Q: Which surface of the target does this nanobody cover? The target is the protein component of ribonuclease P from Pseudomonadota.

Target: MPFQSAQRLRHKSEFDRVYREARRCGDAYFAIASCNTGRAFPRLGLSIAGRIVGNAVRRNRIKRLIRESFRQHQHELPPVDIVVNARSGARTADNAAIVRSLEKHWRTVIKQCASS

Starting nanobody: EVQLLESGGGLVQPGGSLRLSCAASGFTILYYLMSWVRQAPGKGPEWVSAIYVFFSFGDYADSVKGRFTISRDNSKNTLYLQMNSLRAEDTAVYYCAKIDYYDDYEIEYRGQGTLVTVSS

Modelled complex:
Amino acid sequence: MPFQSAQRLRHKSEFDRVYREARRCGDAYFAIASCNTGRAFPRLGLSIAGRIVGNAVRRNRIKRLIRESFRQHQHELPPVDIVVNARSGARTADNAAIVRSLEKHWRTVIKQCASS
Amino acid sequence: EVQLLESGGGLVQPGGSLRLSCAASGFTILYYLMSWVRQAPGKGPEWVSAIYVFFSFGDYADSVKGRFTISRDNSKNTLYLQMNSLRAEDTAVYYCAKIDYYDDYEIEYRGQGTLVTVSS
């Protein structure tokens, strides 16, 4: 499934709204906020600071892994806005560890949405 | 406007402790990545610690992990850095920073800093 530009959070006000209304989860790799919307599809916002994850190369790798995982799981996700923050643990984690963490968090987001 | 006022620096012996404070005004720290950065004489800035305040998750540079603890008091809109087991190489001006980071944008605001000197 393609990742469309309409599924991307880009503007500060969109990120701010998620934080004000958010449910949260996280581990050593990610801190994730999500909130329900009135839309028919999930959206993804990335908040990946280069100084936390090391450098631009590592930042771009982590962004790619998050986007790909979101793209693969989007049909299972409820219509929520999701902001993903990287933590310093993601800096040196291998791809398998990152992907497992993201999959766990997608399941948590699904469960949190079902509870509301 | 955004203002960050660091305090708590001083002279301390190796092995000692200090607690730095950063009083923030013009915004609430709850929704931001807050950070401590230090700059030793003749060196470039070095990231020390950050906290995603909403999540209460603190992250640390390897050089300070296990010795420093970042925390905050949301009701006082204040960030803290507890520094234990201080070493001479921790000597630096310490800055509090607010990082406004979303999508591809990153803007850093930081204070004037507070000097920490670790010497015998």

A: It covers a largely basic face, including target Arg8, Lys12, Arg51, Lys63 and Arg87, with nonpolar patches around Phe15, Tyr19, Ala31 and Ile52. All structures and outcomes here are computed predictions, not measurements. Numbering runs sequentially along each chain, without an antibody scheme.

Q: What does Glu108→Trp do in the binder's CDR3?

A: It ranks about the same, so the start remains the running best. A salt bridge with target Arg51 becomes packing against that residue, apparently an even trade.

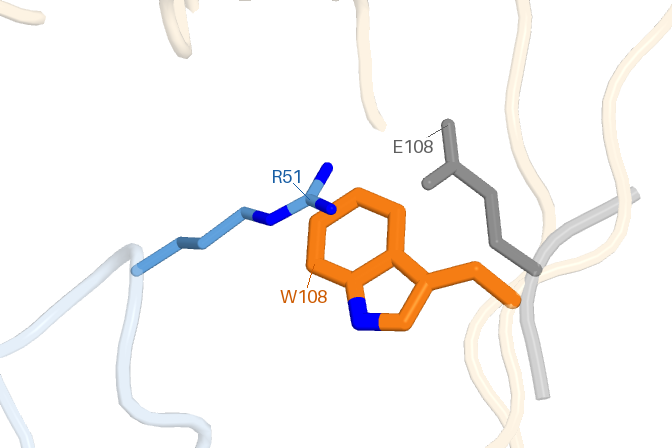
Glu108→Trp beside target Arg51, with the old side chain gray, the new one orange and the target blue. In every panel, a dashed line is a polar contact in that particular model; only those that persist from model to model count as bonds in the text.

Q: And Asp59→Ile, in CDR2?

A: This is predicted to weaken binding greatly and is dropped. Aspartate forms a salt bridge with target Arg87 and a hydrogen bond to Ser88. Isoleucine's side chain can make neither, though the variant cannot be placed reliably enough to read its contacts.

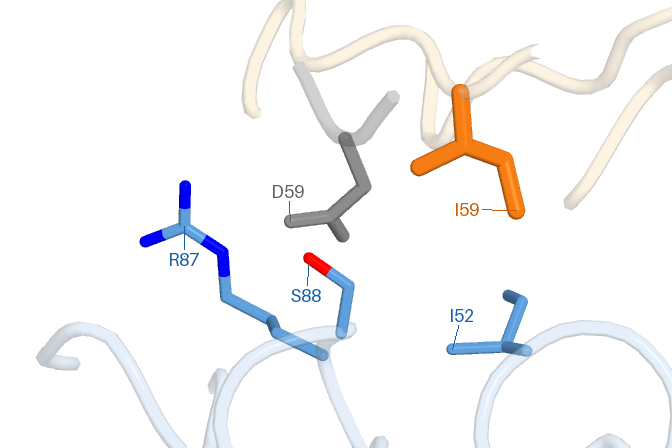
Asp59→Ile with target Ile52, Arg87 and Ser88.

Q: How does Tyr101→His fare in CDR3?

A: It ranks better and becomes the running best. Histidine gives up tyrosine's contacts with target Ile48, keeps those with Ser47 and Ala49, and adds a hydrogen bond to Ser47's backbone. A smaller side chain may fit this stretch more easily.

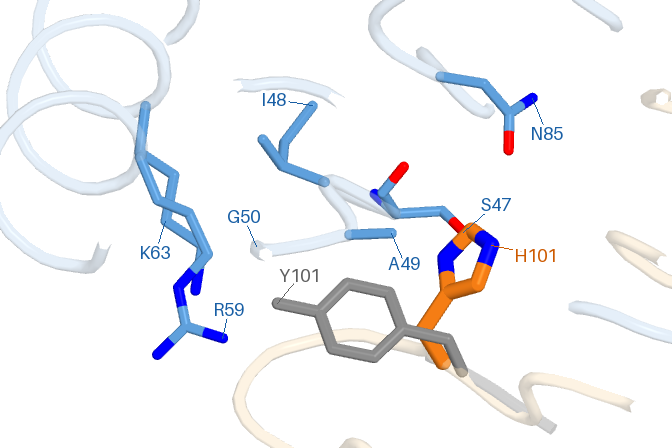
Tyr101→His with target Ser47, Ile48 and Ala49.

Q: What about Tyr32→Phe, in CDR1?

A: Predicted binding is essentially unchanged, and tyrosine stays. Removing the hydroxyl reduces a hydrogen bond with target Lys12 to a glancing contact, suggesting that this bond contributes little.

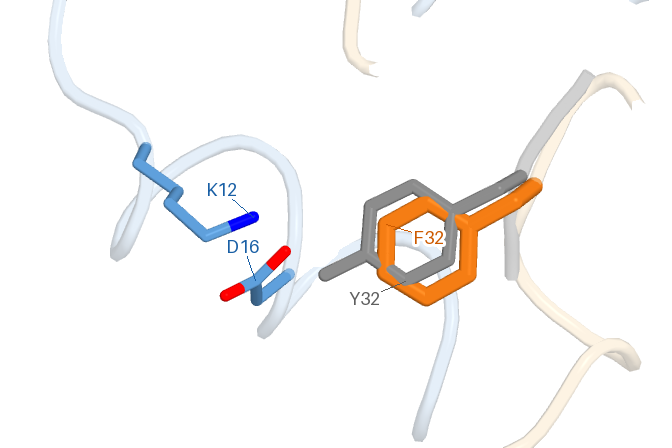
Tyr32→Phe near target Lys12 and Asp16.

Q: What happens with Asp103→Trp, in CDR3?

A: It ranks worse and is set aside. Tryptophan keeps the backbone pairing with target Leu46 and hydrogen-bonds to Leu9's backbone, but merely rests against Arg8, where aspartate forms a salt bridge. Binder Asp104 also loses its bridge to that arginine, so lost charge pairing is a likely cause.

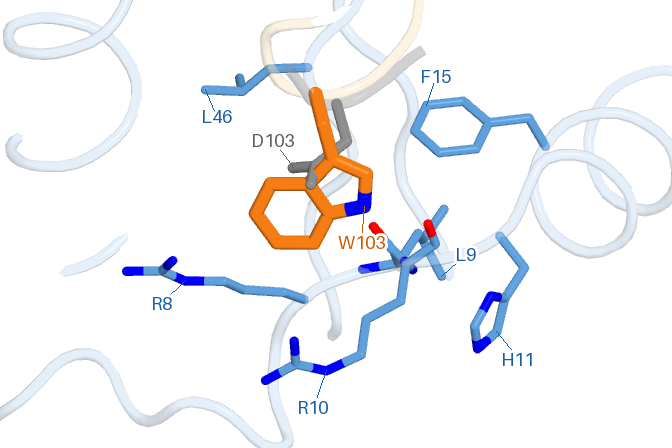
Asp103→Trp with target Arg8, Leu9 and Leu46.

Q: And Glu108→Thr?

A: The ranking hardly moves, so glutamate remains. Threonine has no lasting contact with the target, which suggests that the salt bridge to target Arg51 is dispensable.

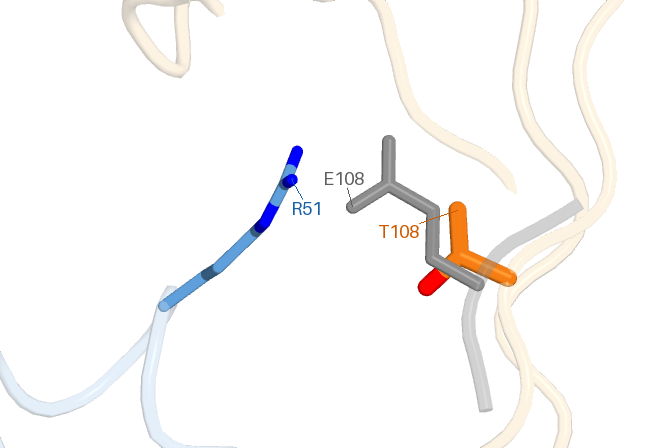
Glu108→Thr near target Arg51.

Q: What does Phe55→Tyr do in CDR2?

A: The substitution is predicted to weaken binding and is not kept. The ring still lies against target Arg24, Ala31, Ile32 and Ala33, but leaves Tyr19 while gaining hydrogen bonds to Asn85 and Ala33's backbone. These may not repay the cost of stripping water from the hydroxyl.

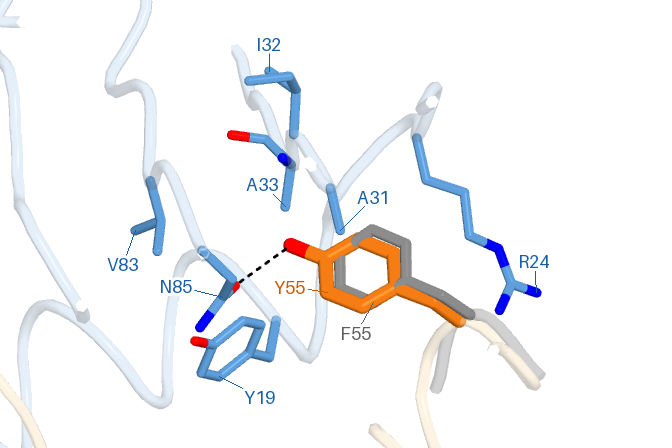
Phe55→Tyr among target Tyr19, Arg24, Ala33 and Asn85.

Q: How about His101→Ala?

A: Alanine is predicted to strengthen binding, giving a new running best. Its backbone still hydrogen-bonds to target Ser47, and it still touches Ala49, although histidine's other Ser47 contacts disappear. Binder framework residues Val37 and Trp47 now reach target Arg51, so less bulk may let the nanobody settle more comfortably.

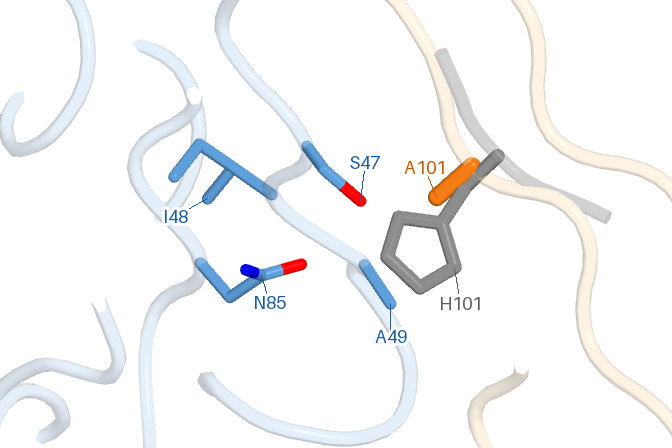
His101→Ala beside target Ser47, Ile48 and Ala49.

Q: What comes of Tyr102→Glu, in CDR3?

A: It ranks level with the running best, which stands. Tyrosine lies against target His11, Lys12 and Phe15. Glutamate keeps the Phe15 contact and forms a salt bridge with Lys12, perhaps offsetting the lost ring.

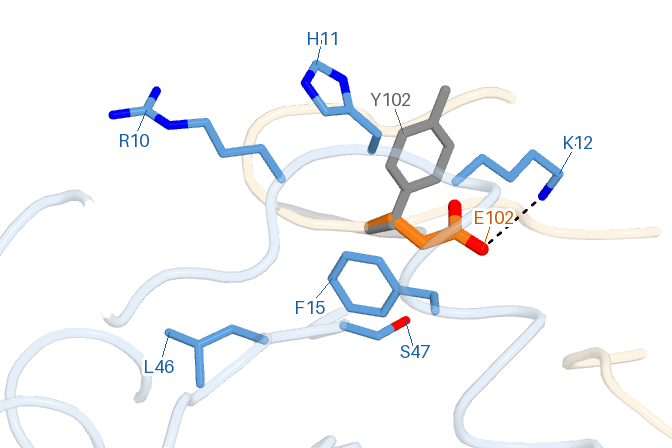
Tyr102→Glu with target His11, Lys12 and Phe15.

Q: And Phe57→Glu, in CDR2?

A: This step ranks worse, so phenylalanine stays. A salt bridge with target Arg87 replaces packing against Gly26, Ala31 and Arg87, and binder Tyr52 loses packing against target Asn85 and Ala86. Even beside an arginine, the ring seems more useful than a charge.

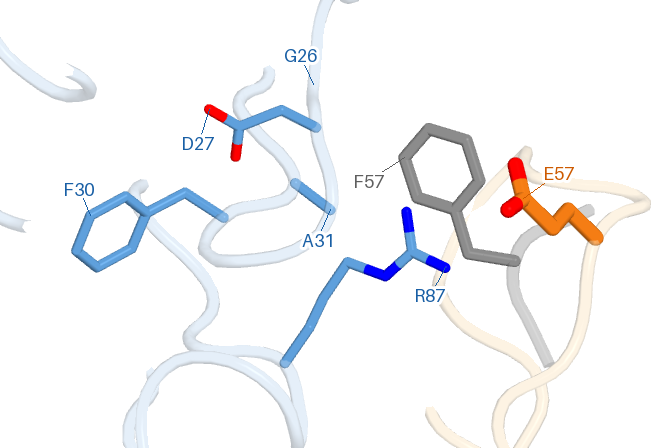
Phe57→Glu near target Gly26, Ala31 and Arg87.

Q: What about Asp103→Leu?

A: Predicted binding weakens sharply, and leucine is discarded. It touches target Arg10 and Phe15 but loses the Arg8 salt bridge and backbone hydrogen bonds to Leu46, Arg59 and Lys63. As with tryptophan, nonpolar contact appears a poor replacement for aspartate's polar network.

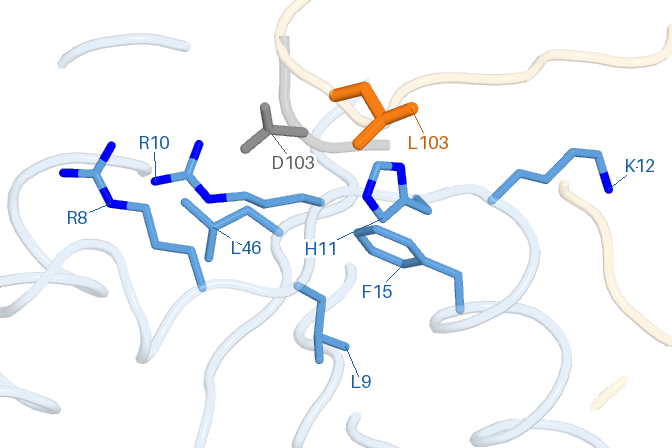
Asp103→Leu with target Arg8, Arg10, Phe15 and Leu46.

Q: How does Asp100→Trp turn out, in CDR3?

A: It ranks far worse and is dropped. In the running best, aspartate only grazes target Lys12, whereas tryptophan presses against Lys12 and Phe15. The nanobody shifts, rearranging contacts as far away as CDR2, which suggests that the original pose has no room for this bulk.

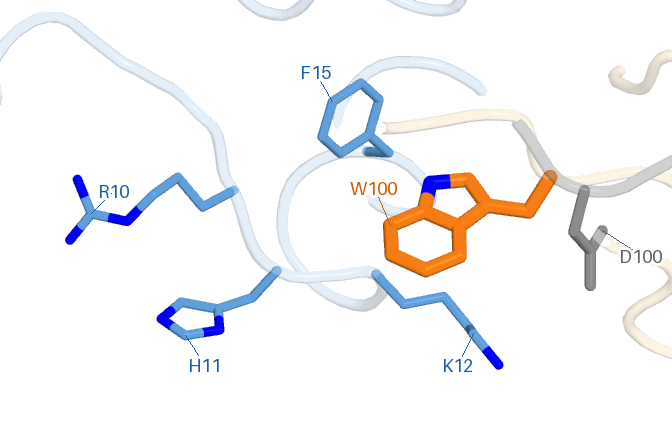
Asp100→Trp beside target Lys12 and Phe15.

Q: And Asp59→Asn?

A: Asparagine is predicted to weaken binding greatly, so aspartate remains. Hydrogen bonds to target Ser88 survive, but the Arg87 salt bridge and packing against both residues go. Because the two side chains are so similar in shape, the negative charge is probably what matters.

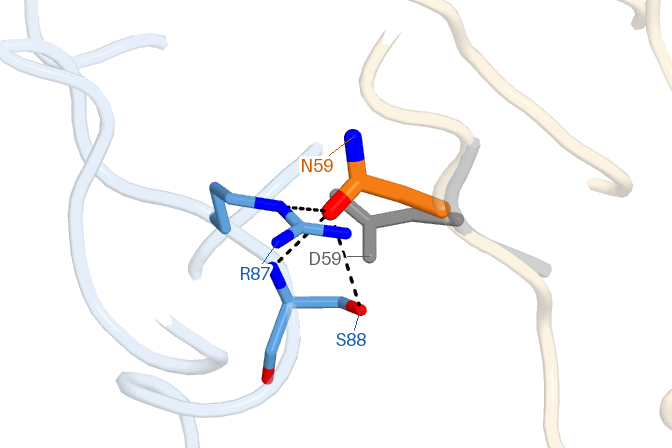
Asp59→Asn with target Arg87 and Ser88.

Q: What does Phe57→Trp do?

A: It ranks worse and is not carried forward. Tryptophan keeps contact with target Gly26, Ala31 and Arg87 and adds Cys25, but binder Phe55 comes away from target Tyr19. The larger ring may disturb its neighbor.

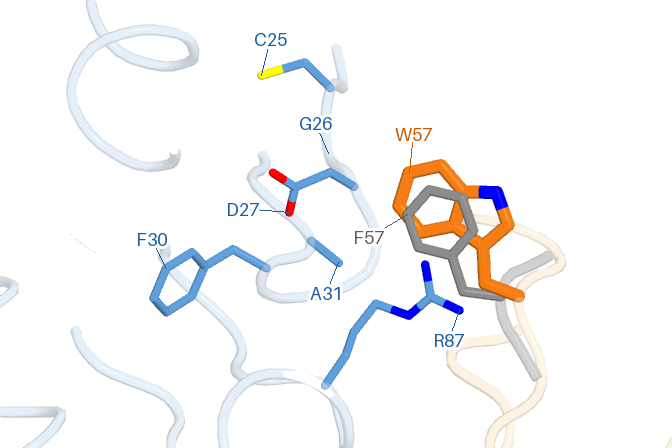
Phe57→Trp among target Cys25, Gly26, Ala31 and Arg87.

Q: How about Tyr102→Lys?

A: Lysine ranks far worse, leaving tyrosine in place. It retains target Phe15 but loses His11 and Lys12, while binder Asp103 loses its salt bridge with target Arg8. Since glutamate is tolerated here, repulsion from this basic patch is a plausible explanation.

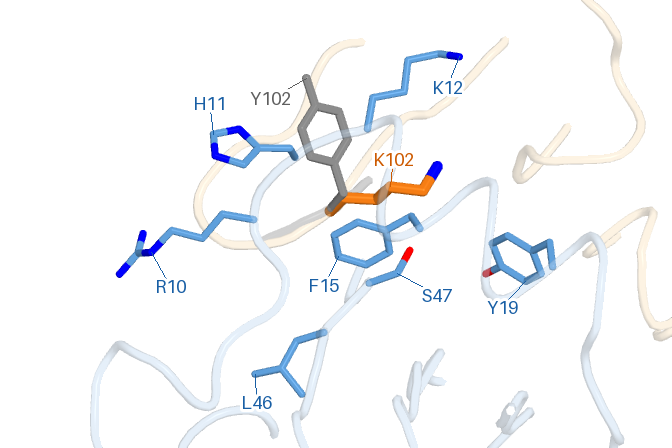
Tyr102→Lys near target Arg10, His11, Lys12 and Phe15.

Q: What happens with Val53→Pro, in CDR2?

A: It is predicted to strengthen binding and joins Ala101 in the running best. Valine makes no consistent target contact, whereas proline sits against target Tyr19. Binder Tyr31 moves from that tyrosine to target Lys12 and Asp16, and binder Phe54 loses packing against target Ala22 and Arg24. Proline may help through its new contact, by restraining the loop, or both.

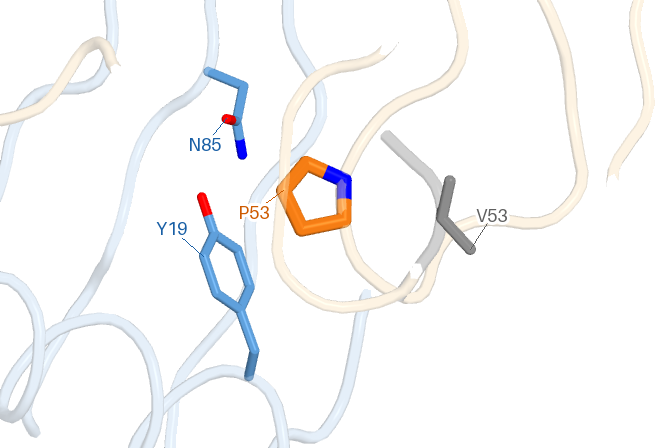
Val53→Pro near target Tyr19 and Asn85, with the old binder superimposed on the new pose.

Q: And Tyr102→Ile?

A: There is no clear change in rank, so tyrosine stays. Isoleucine still meets target Lys12 and Phe15 but not His11, so that contact appears optional.

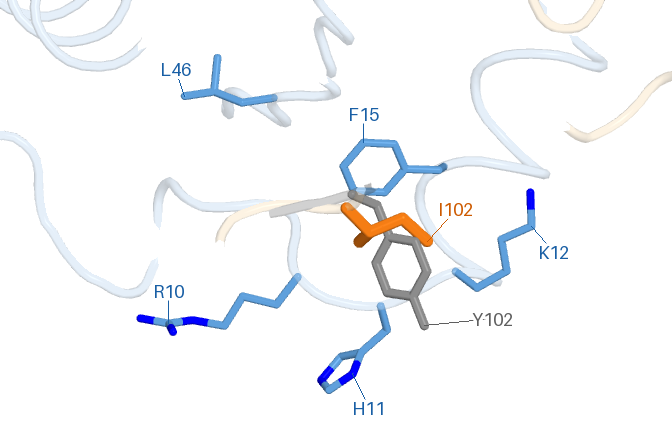
Tyr102→Ile with target His11, Lys12 and Phe15.

Q: What does Phe54→Leu do in CDR2?

A: Predicted binding stays about the same, and the substitution is not adopted. Both side chains touch target Tyr19, but leucine exchanges Arg20 for packing and a backbone hydrogen bond with Arg24. The aromatic ring does not seem essential.

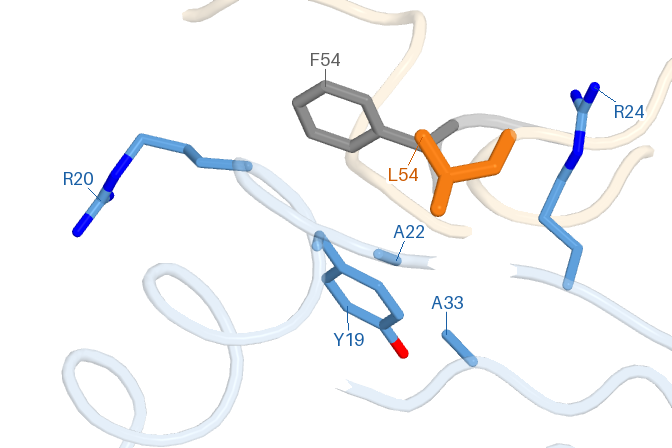
Phe54→Leu beside target Tyr19, Arg20 and Arg24.

Q: How does Ala101→Ser fare?

A: It ranks alongside alanine, which is retained. Serine preserves the backbone hydrogen bond to target Ser47 and the contact with Ala49, consistent with a preference for small residues here.

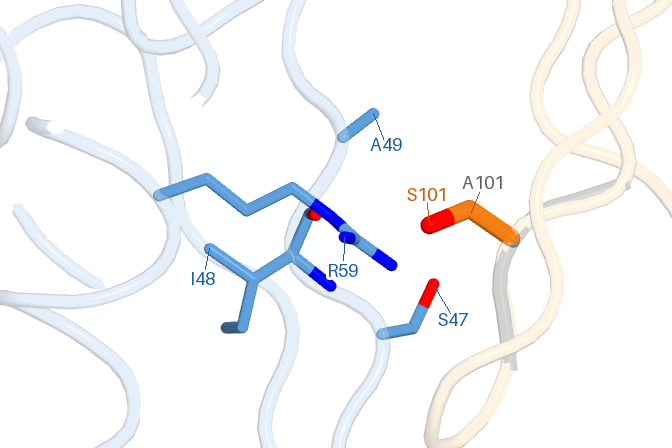
Ala101→Ser with target Ser47, Ile48 and Ala49.

Q: Which design ranks best overall?

A: The one carrying Val53→Pro and Tyr101→Ala, the latter reached through histidine. It ranks far better than the start, and its interface is predicted with confidence.

Its sequence: EVQLLESGGGLVQPGGSLRLSCAASGFTILYYLMSWVRQAPGKGPEWVSAIYPFFSFGDYADSVKGRFTISRDNSKNTLYLQMNSLRAEDTAVYYCAKIDAYDDYEIEYRGQGTLVTVSS

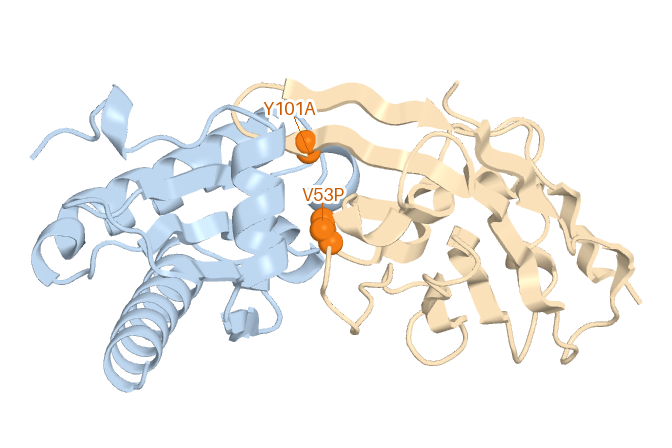
The final complex, with the target pale blue, the binder pale orange and the side chains from Val53→Pro and Tyr101→Ala as orange spheres.

Q: What does this target want from a binder?

A: The predictions favor well-placed acids: binder Asp59 against target Arg87, and binder Asp103 against target Arg8. Binder Asp104 and Glu106 also form modelled salt bridges, though neither is varied, while the charge at 108 appears optional.

In the binder's CDR2, they favor proline at 53 against target Tyr19, and phenylalanines at 55 and 57 over the patch around target Ala31. Binder position 54 also accepts leucine. In CDR3, they favor alanine or serine at 101, and tyrosine, isoleucine or glutamate at 102.

The changes to avoid in the binder, according to these predictions, are removing the acid at 59 or 103, or placing tryptophan at 100, lysine at 102, tyrosine at 55, or glutamate or tryptophan at 57.